The binder covered a mostly helical surface of a DksA C4-type domain-containing protein from Pilimelia, where small hydrophobic patches lay among charged side chains, many of them arginines. All structures and binding effects described here were computed, and however plausible, they remain unmeasured predictions.

The target sequence was: MSRAMSEAEFVEFATVQIAVIDRALARHRPAGGHCCSCGQTLPCPPAETLRLRRRHYAGCIETARATAYGARPAENGR

The starting antibody Fv was: VH: QVQLQESGPGLVKPSETLSLTCAVSGYSISSGYAWGWIRQPPGKGLEWIGSILGPRFPEYNPSLKSRVTISVDTSKNQFSLKLSSVTAADTAVYYCAGIEIRYEVIDNWGQGTLVTVSS VL: QSVLTQPPSVSAAPGQKVTISCSGSSSNIGWNYVSWYQQLPGTAPKKLIYDDSKRASGIPDRFSGSKSGTSATLGITGLQTGDEADYYCGTSEGSYEWVFGGGTKLEIK

This is the structural model for those sequences.
């Protein structure tokens, strides 16, 4: 891009990343016993990496929502 | 405060298409939520119909997938359900839902609308 | 037939406690976050518990959630007549393949 992303553009980008990650995770699911559907033993390293990246993008979206709509009452379950 | 409200016909004839709209207020529909439809036949449990993440990534219950379309209209801050070729088995209360994507939890439910499939 | 198995009903007197089980598999409860929903008579469901054990805003601490292996449990202590409702567990995949338990009717005597 020749210009910086707006926050709305970044939320859209992060949403696309989550959708792509979720489709990739479908190939790295528990398949019974200590095995992943991809053939590796659990915990499956590609799945662990994908879940960490998903958490990152979800956090970005949460921050953007808090900025746009203000703080919510605290959730009671920590 | 986020609110979801279903609208659409309460009576649909067999073989026709059930069409519902969910109006979202308090949040932009582009805020990074997934938007979904859930139904409950009278006296029975909850059944997920499908969800859409942004305008381009729908996912549907495999048992309904051939008959379901979920879409987003960002200009109206609404999303919709079309369920084709309905039968009496599709009679249910239909809920729209906002699904938080980090924990994949249904944060918000509409009040529900009964749709009866009858001649 | 629900993918997630819950008892059809539980009952107890006011002030007592109950637990509601939700039994699944390594590919759903064992893999993903579990959430719980309360549906009071004649109303839409509402969020009760998410991320296995976190309470939704406004939910008192007498409601608790836990998960072990492929099973999840909702606990309710200090039962009140207003707790009489249907309770559903649910979980989702990253592709939003959402599944619910069959529901548990809590009766307060």
């Amino acid at each position: 891009m020749s210009r910086a992303m707006s926050e709305a553009e970044f939320v859209e980008f992060a949403t696309v990343q989550i959708a792509v990650i979720d489709r990739a995770l479908a190939r790295h699911r528990p398949a019974g016993g200590h095995c992943c559907s991809c053939g590796q033993t659990l915990p499956c390293p590609p799945a662990e990496t994908l879940r960490l990246r998903r958490r990152h993008y979800a956090g970005c979206i949460e921050t953007a929502r808090a900025t746009a709509y203000g703080a919510r009452p605290a959730e009671n379950g920590r | 405060q986020v609110q979801l409200q279903e609208s659409g016909p309460g009576l649909v004839k067999p073989s026709e298409t059930l069409s519902l709209t969910c109006a979202v207020s308090g949040y932009s529909i582009s805020s990074g939520y997934a938007w979904g439809w859930i139904r409950q036949p009278p006296g029975k449990g909850l059944e997920w119909i499908g969800s859409i993440l942004g305008p381009r990534f729908p996912e549907y219950n495999p048992s309904l997938k051939s008959r379901v379309t979920i879409s987003v209209d960002t200009s109206k801050n609404q999303f919709s359900l079309k369920l084709s070729s309905v039968t009496a088995a599709d009679t249910a209360v239909y809920y729209c839902a906002g699904i938080e994507i980090r924990y994949e939890v249904i944060d918000n439910w509409g009040q529900g609308t009964l749709v009866t499939v009858s001649s | 037939q629900s993918v997630l198995t819950q008892p059809p009903s539980v009952s107890a007197a006011p002030g007592q406690k109950v637990t509601i089980s939700c039994s699944g598999s390594s590919s759903n409860i064992g893999w993903n976050y579990v959430s719980w929903y309360q549906q009071l008579p004649g109303t839409a469901p509402k969020k009760l518990i998410y991320d296995d054990s976190k309470r939704a805003s406004g939910i008192p601490d007498r409601f608790s959630g836990s998960k072990s292996g492929t099973s999840a449990t909702l606990g309710i202590t200090g039962l009140q007549t207003g707790d009489e409702a249907d309770y559903y567990c649910g979980t989702s995949e990253g592709s939003y393949e959402w599944v619910f338990g069959g529901g548990t009717k809590l009766e307060i005597k």

Binder residues are marked HC (heavy chain) or LC (light chain) and numbered sequentially along each chain; unmarked residues belong to the target. Each design was built on the reference, the best design up to that point, and compared with it.

With phenylalanine in place of HC Tyr27 and serine in place of HC Phe57, predicted binding was greatly reduced. HC Phe27 still lay against Arg65 but exchanged Tyr69 for Pro73, and the backbone of HC Ser28 lost its hydrogen bond to Tyr69. HC Ser57 gave up the old ring's packing on Val16 and Ala19, while HC Leu53 lost Ala19 and HC Glu59 its salt bridge to Arg23. Serine was probably too small for this hydrophobic patch, although either mutation could have contributed.

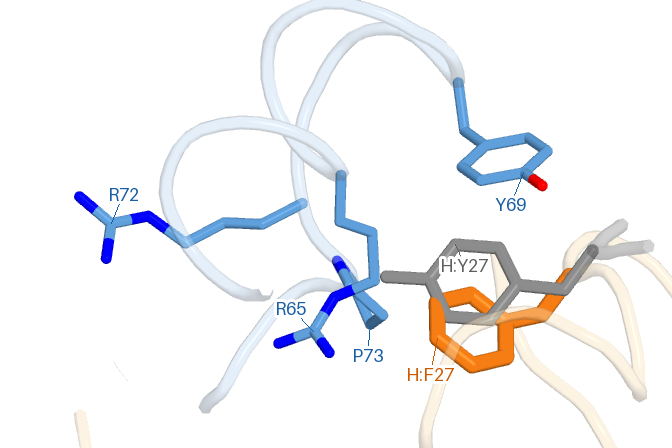
Phenylalanine in place of HC Tyr27 near Arg65, Tyr69 and Pro73, with the old side chain gray, the new one orange and target residues blue. Here and below, any dashes link polar atoms that lie close in one sampled model; the text goes by what most predictions agree on, which may be fewer bonds.

On introducing methionine in place of HC Ser28 and leucine in place of LC Tyr50, modelled binding went down sharply. The serine had bonded to Tyr69 through its backbone, and the tyrosine had only grazed Glu75 and Gly77. The variant could not be placed reliably on the target, and the old contacts did not explain so large a loss.

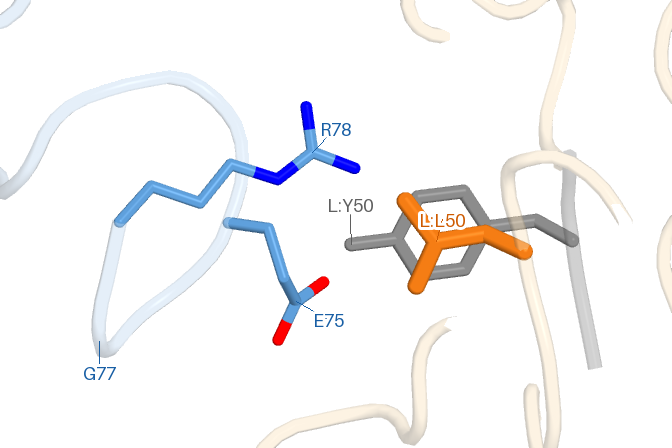
Leucine in place of LC Tyr50, near Glu75, Gly77 and Arg78.

A design with tyrosine in place of HC Phe57 and lysine in place of HC Arg102 was predicted to bind about as well as the reference. The new ring kept Ala19, though not Val16. The lysine preserved the packing on Ala58 and the salt bridge to Glu62, but brought its positive charge close to Arg55. These conservative mutations apparently retained enough of the original chemistry, and the starting design remained the reference.

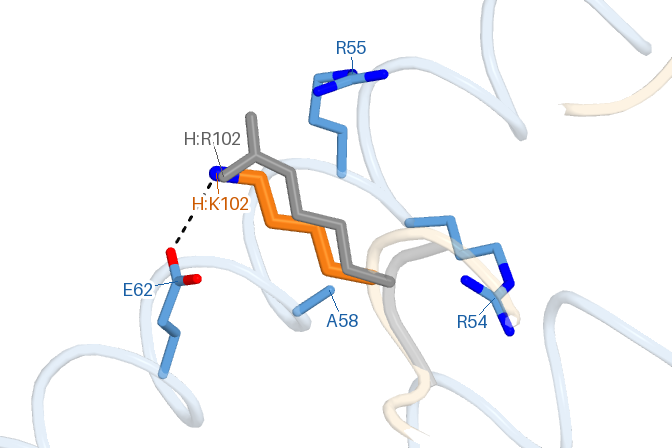
Lysine in place of HC Arg102, among Arg54, Arg55, Ala58 and Glu62.

For glutamine in place of HC Ile101 and isoleucine in place of HC Arg102, binding was expected to rise. The glutamine left Ile18 but kept the backbone hydrogen bond to Arg54 and added a side-chain bond, which isoleucine cannot make. HC Ile102 gave up the salt bridge to Glu62 and packed on Arg55, Ala58 and Glu62, whose carbon atoms offer a nonpolar surface. Elsewhere, HC Glu104 settled against Arg54 and LC Ser95 bonded to the backbone of Asp22, while HC Glu100 lost its salt bridge to Arg65. Removing a positive charge beside the arginines may also have helped. Both mutations were carried into the new reference.

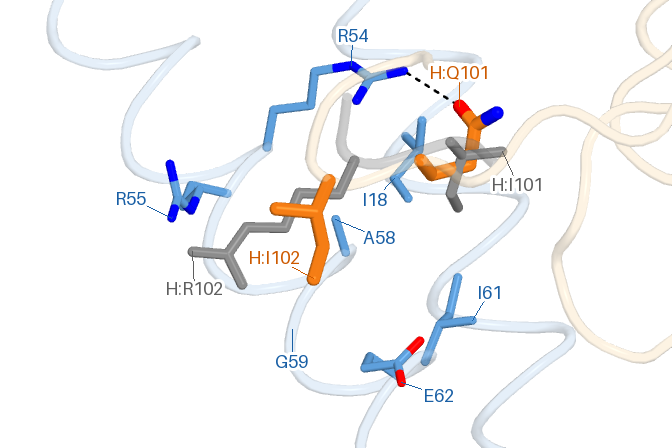
Glutamine in place of HC Ile101 and isoleucine in place of HC Arg102, near Ile18, Arg54, Arg55, Ala58 and Glu62.

According to the model, aspartate in place of HC Phe57 and glutamate in place of HC Asp107 likely diminished binding severely. No dependable pose emerged. HC Asp107 had formed a salt bridge with Arg72, which glutamate could in principle retain. The likelier cause was the replacement of the ring on Val16 and Ala19 with a short, charged group that is costly to bury.

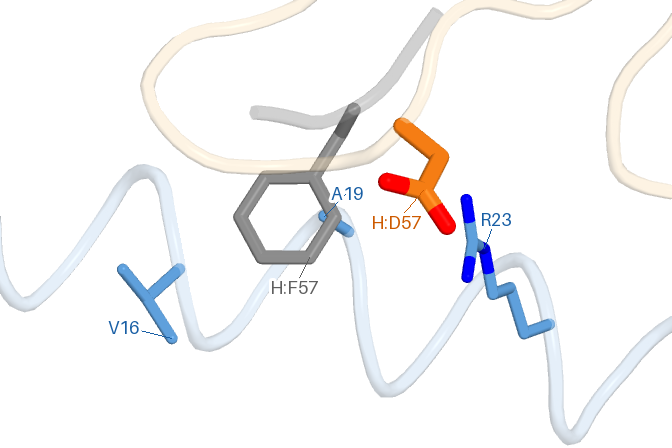
Aspartate in place of HC Phe57 near Val16, Ala19 and Arg23, with the variant laid onto the earlier pose.

The next design carried glutamate in place of HC Tyr27 and threonine in place of each of HC Pro58, HC Glu100 and LC Tyr96, and was probably a stronger binder than the reference. HC Glu27 turned a packing contact with Arg65 into a salt bridge while still resting on Tyr69. HC Tyr33 gained a hydrogen bond to Arg65, HC Ser31 reached Tyr69 and HC Gln101 packed on Ile18, although HC Ile102 left Arg55. LC Thr96 lay against Asp22, whereas the tyrosine had touched Ala26. The heavy-chain threonines replaced marginal contacts and made no lasting ones. Charge pairing at Arg65 offered a plausible explanation, but no mutation was tested alone. This design became the reference.

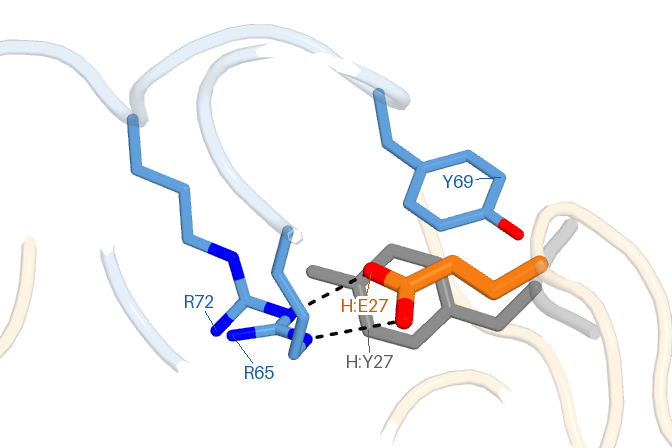
Glutamate in place of HC Tyr27, beside Arg65, Tyr69 and Arg72.

After valine was put in place of HC Gly32, asparagine in place of LC Gly94, leucine in place of LC Ser95 and valine in place of LC Thr96, computed binding was much reduced. The antibody adopted a different pose, with LC Asn94 bonding to Gln17 and Tyr57 and LC Leu95 resting on Val20. The contacts of LC Ser95 with Asp22 and Leu25, and of LC Thr96 with Asp22, disappeared. Losing the serine hydroxyl, or adding bulk at the glycines, may have disfavored the original fit.

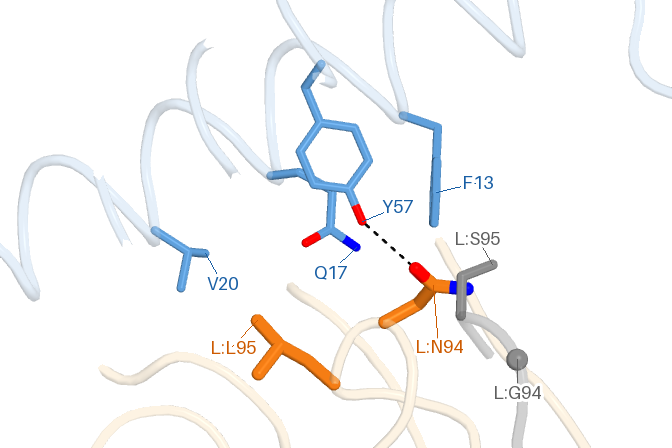
Asparagine in place of LC Gly94 and leucine in place of LC Ser95, near Gln17, Val20 and Tyr57, with the old binder laid onto the new pose.

With glycine in place of HC Phe57, tyrosine in place of HC Ile102, proline in place of HC Asp107 and isoleucine in place of HC Asn108, predicted binding went down steeply. The position of the binder became uncertain. Glycine left no side chain to cover Val16 and Ala19, and tyrosine may have been too bulky against Ala58 and Glu62. The other two residues had made no stable target contact, though proline could have distorted their loop.

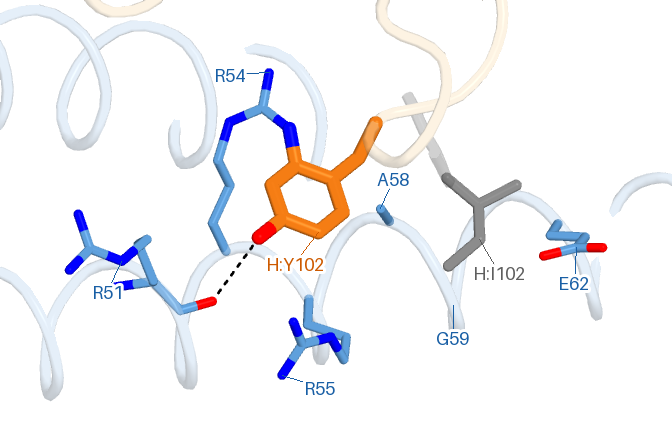
Tyrosine in place of HC Ile102, near Arg55, Ala58 and Glu62.

A design combining valine in place of HC Glu27, phenylalanine in place of HC Ser31, glutamine in place of HC Tyr33 and methionine in place of HC Ile102 was predicted to bind much like the reference. The valine kept Tyr69 but lost the salt bridge, while HC Phe31 extended the serine's packing to Val11, Ala64 and Ala68. HC Gln33 preserved the hydrogen bond to Arg65, and HC Met102 kept Glu62 but left Ala58. Added hydrophobic contact may have offset the losses, and the salt bridge appeared dispensable in this setting. The reference was retained.

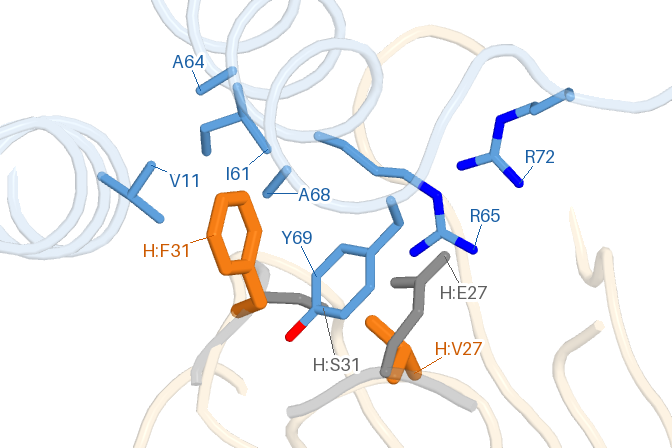
Phenylalanine in place of HC Ser31 and valine in place of HC Glu27, near Val11, Ala64, Arg65, Ala68 and Tyr69.

For tyrosine in place of HC Ser31, methionine in place of HC Phe57, leucine in place of HC Ile102 and tyrosine in place of LC Trp31, binding was expected to fall a long way. HC Tyr31 added Val11 and Ala68, and HC Leu102 matched the isoleucine's contacts. However, HC Met57 lost Val16, and LC Tyr31 held Pro30 and Arg51 without reaching Leu25 or Arg29. HC Glu104 also stopped packing on Arg54. Replacing the two broad rings probably cost more than the new packing returned.

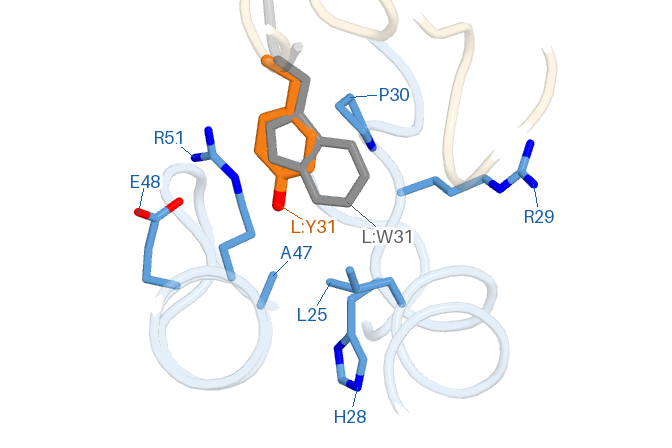
Tyrosine in place of LC Trp31, near Leu25, Arg29, Pro30 and Arg51.

The model suggested that leucine in place of HC Gln101, together with tyrosine in place of LC Trp31, diminished binding. Leucine kept Ile18 and the backbone bond to Arg54, but lost Ala58 and the side-chain bond. The tyrosine again missed Leu25 and Arg29, and LC Glu93 lost its salt bridge to Arg29. New hydrogen bonds from LC Tyr31 and LC Ser95 to the backbones of His28 and Ala26, respectively, apparently did not compensate.

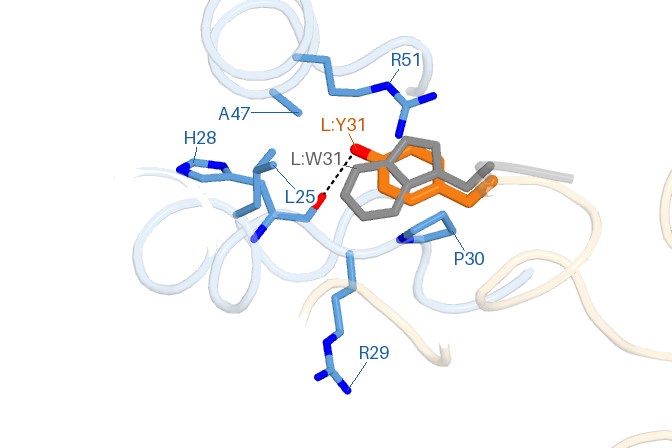
Tyrosine in place of LC Trp31, beside Leu25, His28, Arg29, Pro30 and Arg51.

With alanine in place of HC Ser30, glutamine in place of HC Ser31, alanine in place of LC Ser27 and threonine in place of LC Ser95, the design was probably a weaker binder than the reference. The alanines remained peripheral, and the glutamine packed on Arg65 and Tyr69 as serine had. LC Thr95, however, lost the bond to the Asp22 backbone, and both it and LC Trp31 lost Leu25. Threonine retains a hydroxyl, so its extra methyl group may have disturbed a close fit.

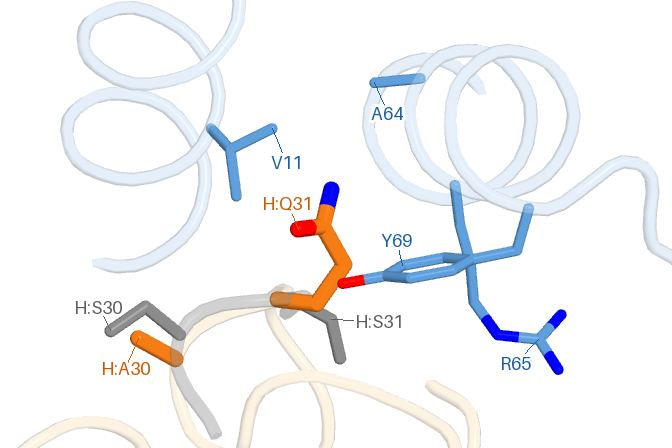
Glutamine in place of HC Ser31 and alanine in place of HC Ser30, near Val11, Arg65 and Tyr69.

Predicted binding was markedly reduced after introducing aspartate in place of HC Glu104 and leucine in place of LC Ser95. No credible pose was obtained. The glutamate had packed and formed a salt bridge with Arg54 despite lying near Asp22, and the shorter aspartate may have fallen short of that arginine. Leucine, for its part, could not reproduce the serine's side-chain bond to the Asp22 backbone.

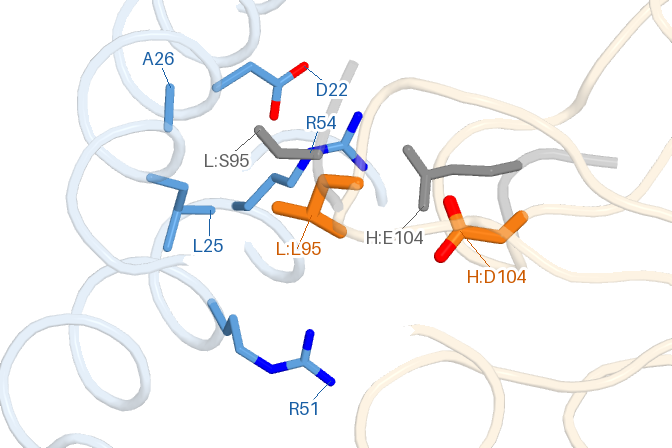
Aspartate in place of HC Glu104 and leucine in place of LC Ser95, near Asp22, Leu25 and Arg54.

With methionine in place of HC Tyr33 and lysine in place of LC Ser27, modelled binding dropped heavily. The complex again lacked a well-defined arrangement. Methionine removed the group that had bonded to Arg65, a bond that glutamine had preserved. Lysine added positive charge where the serine had brushed Arg29 and Pro30, so repulsion was also possible.

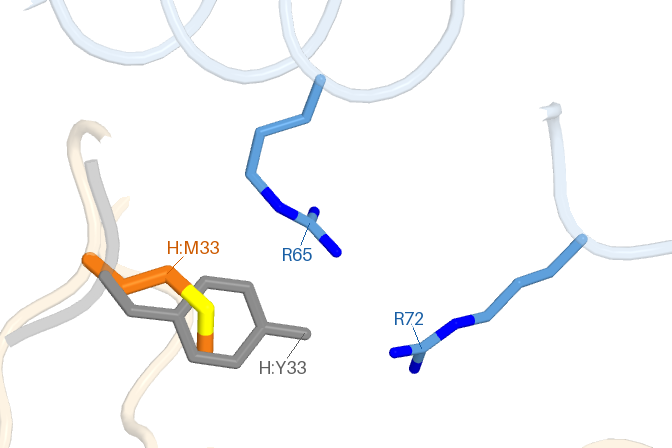
Methionine in place of HC Tyr33 near Arg65 and Arg72, with the variant laid onto the earlier pose.

A design with tyrosine in place of HC Glu27 and isoleucine in place of HC Gln101, both starting residues, was predicted to bind more weakly than the reference. The tyrosine packed on Arg65 and Tyr69 without a salt bridge. The isoleucine gained Ile61 but lost the side-chain bond to Arg54, and packing of HC Ser31 on Arg65 and HC Glu104 on Arg54 also lapsed. Together, the reversions suggested that these arginines favored polar partners over packing alone.

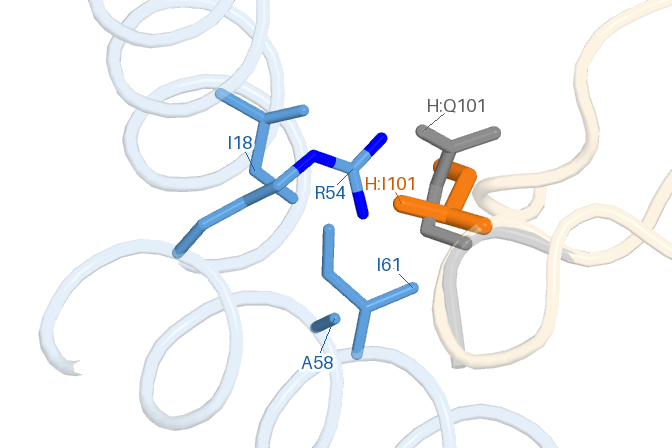
Isoleucine in place of HC Gln101, among Ile18, Arg54, Ala58 and Ile61.

For glutamate in place of HC Asp107 and isoleucine in place of LC Ser57, binding was expected to hold. The isoleucine packed on Pro73 and Glu75, where serine had only skimmed Glu75, but the glutamate moved from no stable contact to the vicinity of that same negative residue. These effects may have cancelled, or this edge may have mattered little. Neither mutation was kept. The tolerance of HC Glu107 also pointed toward HC Asp57 as the cause of their earlier joint loss.

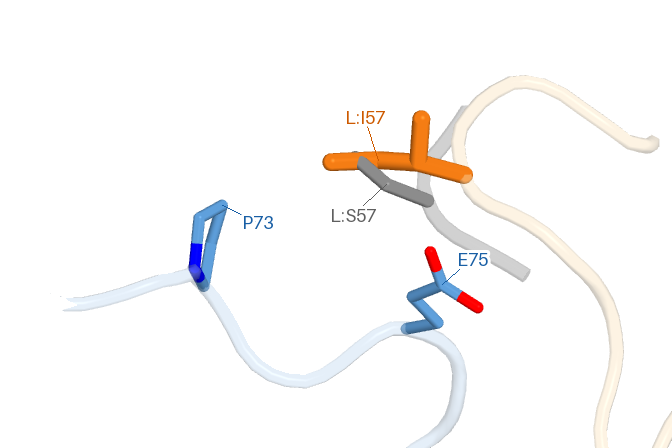
Isoleucine in place of LC Ser57, beside Pro73 and Glu75.

The best design overall therefore carried HC Glu27, HC Thr58, HC Thr100, HC Gln101, HC Ile102 and LC Thr96. It was predicted to bind far better than the starting antibody, with moderate confidence in the modelled interface.

Its sequence was: VH: QVQLQESGPGLVKPSETLSLTCAVSGESISSGYAWGWIRQPPGKGLEWIGSILGPRFTEYNPSLKSRVTISVDTSKNQFSLKLSSVTAADTAVYYCAGITQIYEVIDNWGQGTLVTVSS VL: QSVLTQPPSVSAAPGQKVTISCSGSSSNIGWNYVSWYQQLPGTAPKKLIYDDSKRASGIPDRFSGSKSGTSATLGITGLQTGDEADYYCGTSEGSTEWVFGGGTKLEIK

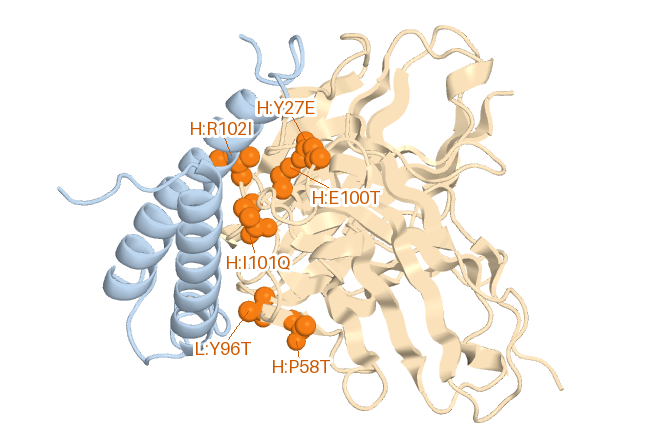
The final complex, with the target pale blue, the binder pale orange and side chains that differ from the start shown as orange spheres.

Overall, the predictions favored polar partners for the target's arginines: HC Gln101 and HC Glu104 at Arg54, and at Arg65 a hydrogen-bonding residue at HC 33, supported by either HC Glu27 or broader packing from HC 31. They favored an aromatic ring at HC 57 beside HC Leu53 on the patch around Ala19, a medium-sized hydrophobic residue such as isoleucine at HC 102, tryptophan at LC 31 spanning Leu25, Arg29, Pro30 and Arg51, and a small serine at LC 95 against the Asp22 backbone. Although mutations were always tested in combination, the predictions argued against nonaromatic residues at HC 57, purely hydrophobic ones at HC 33 or HC 101, a shorter acid at HC 104, a smaller ring at LC 31 and added bulk at LC 95.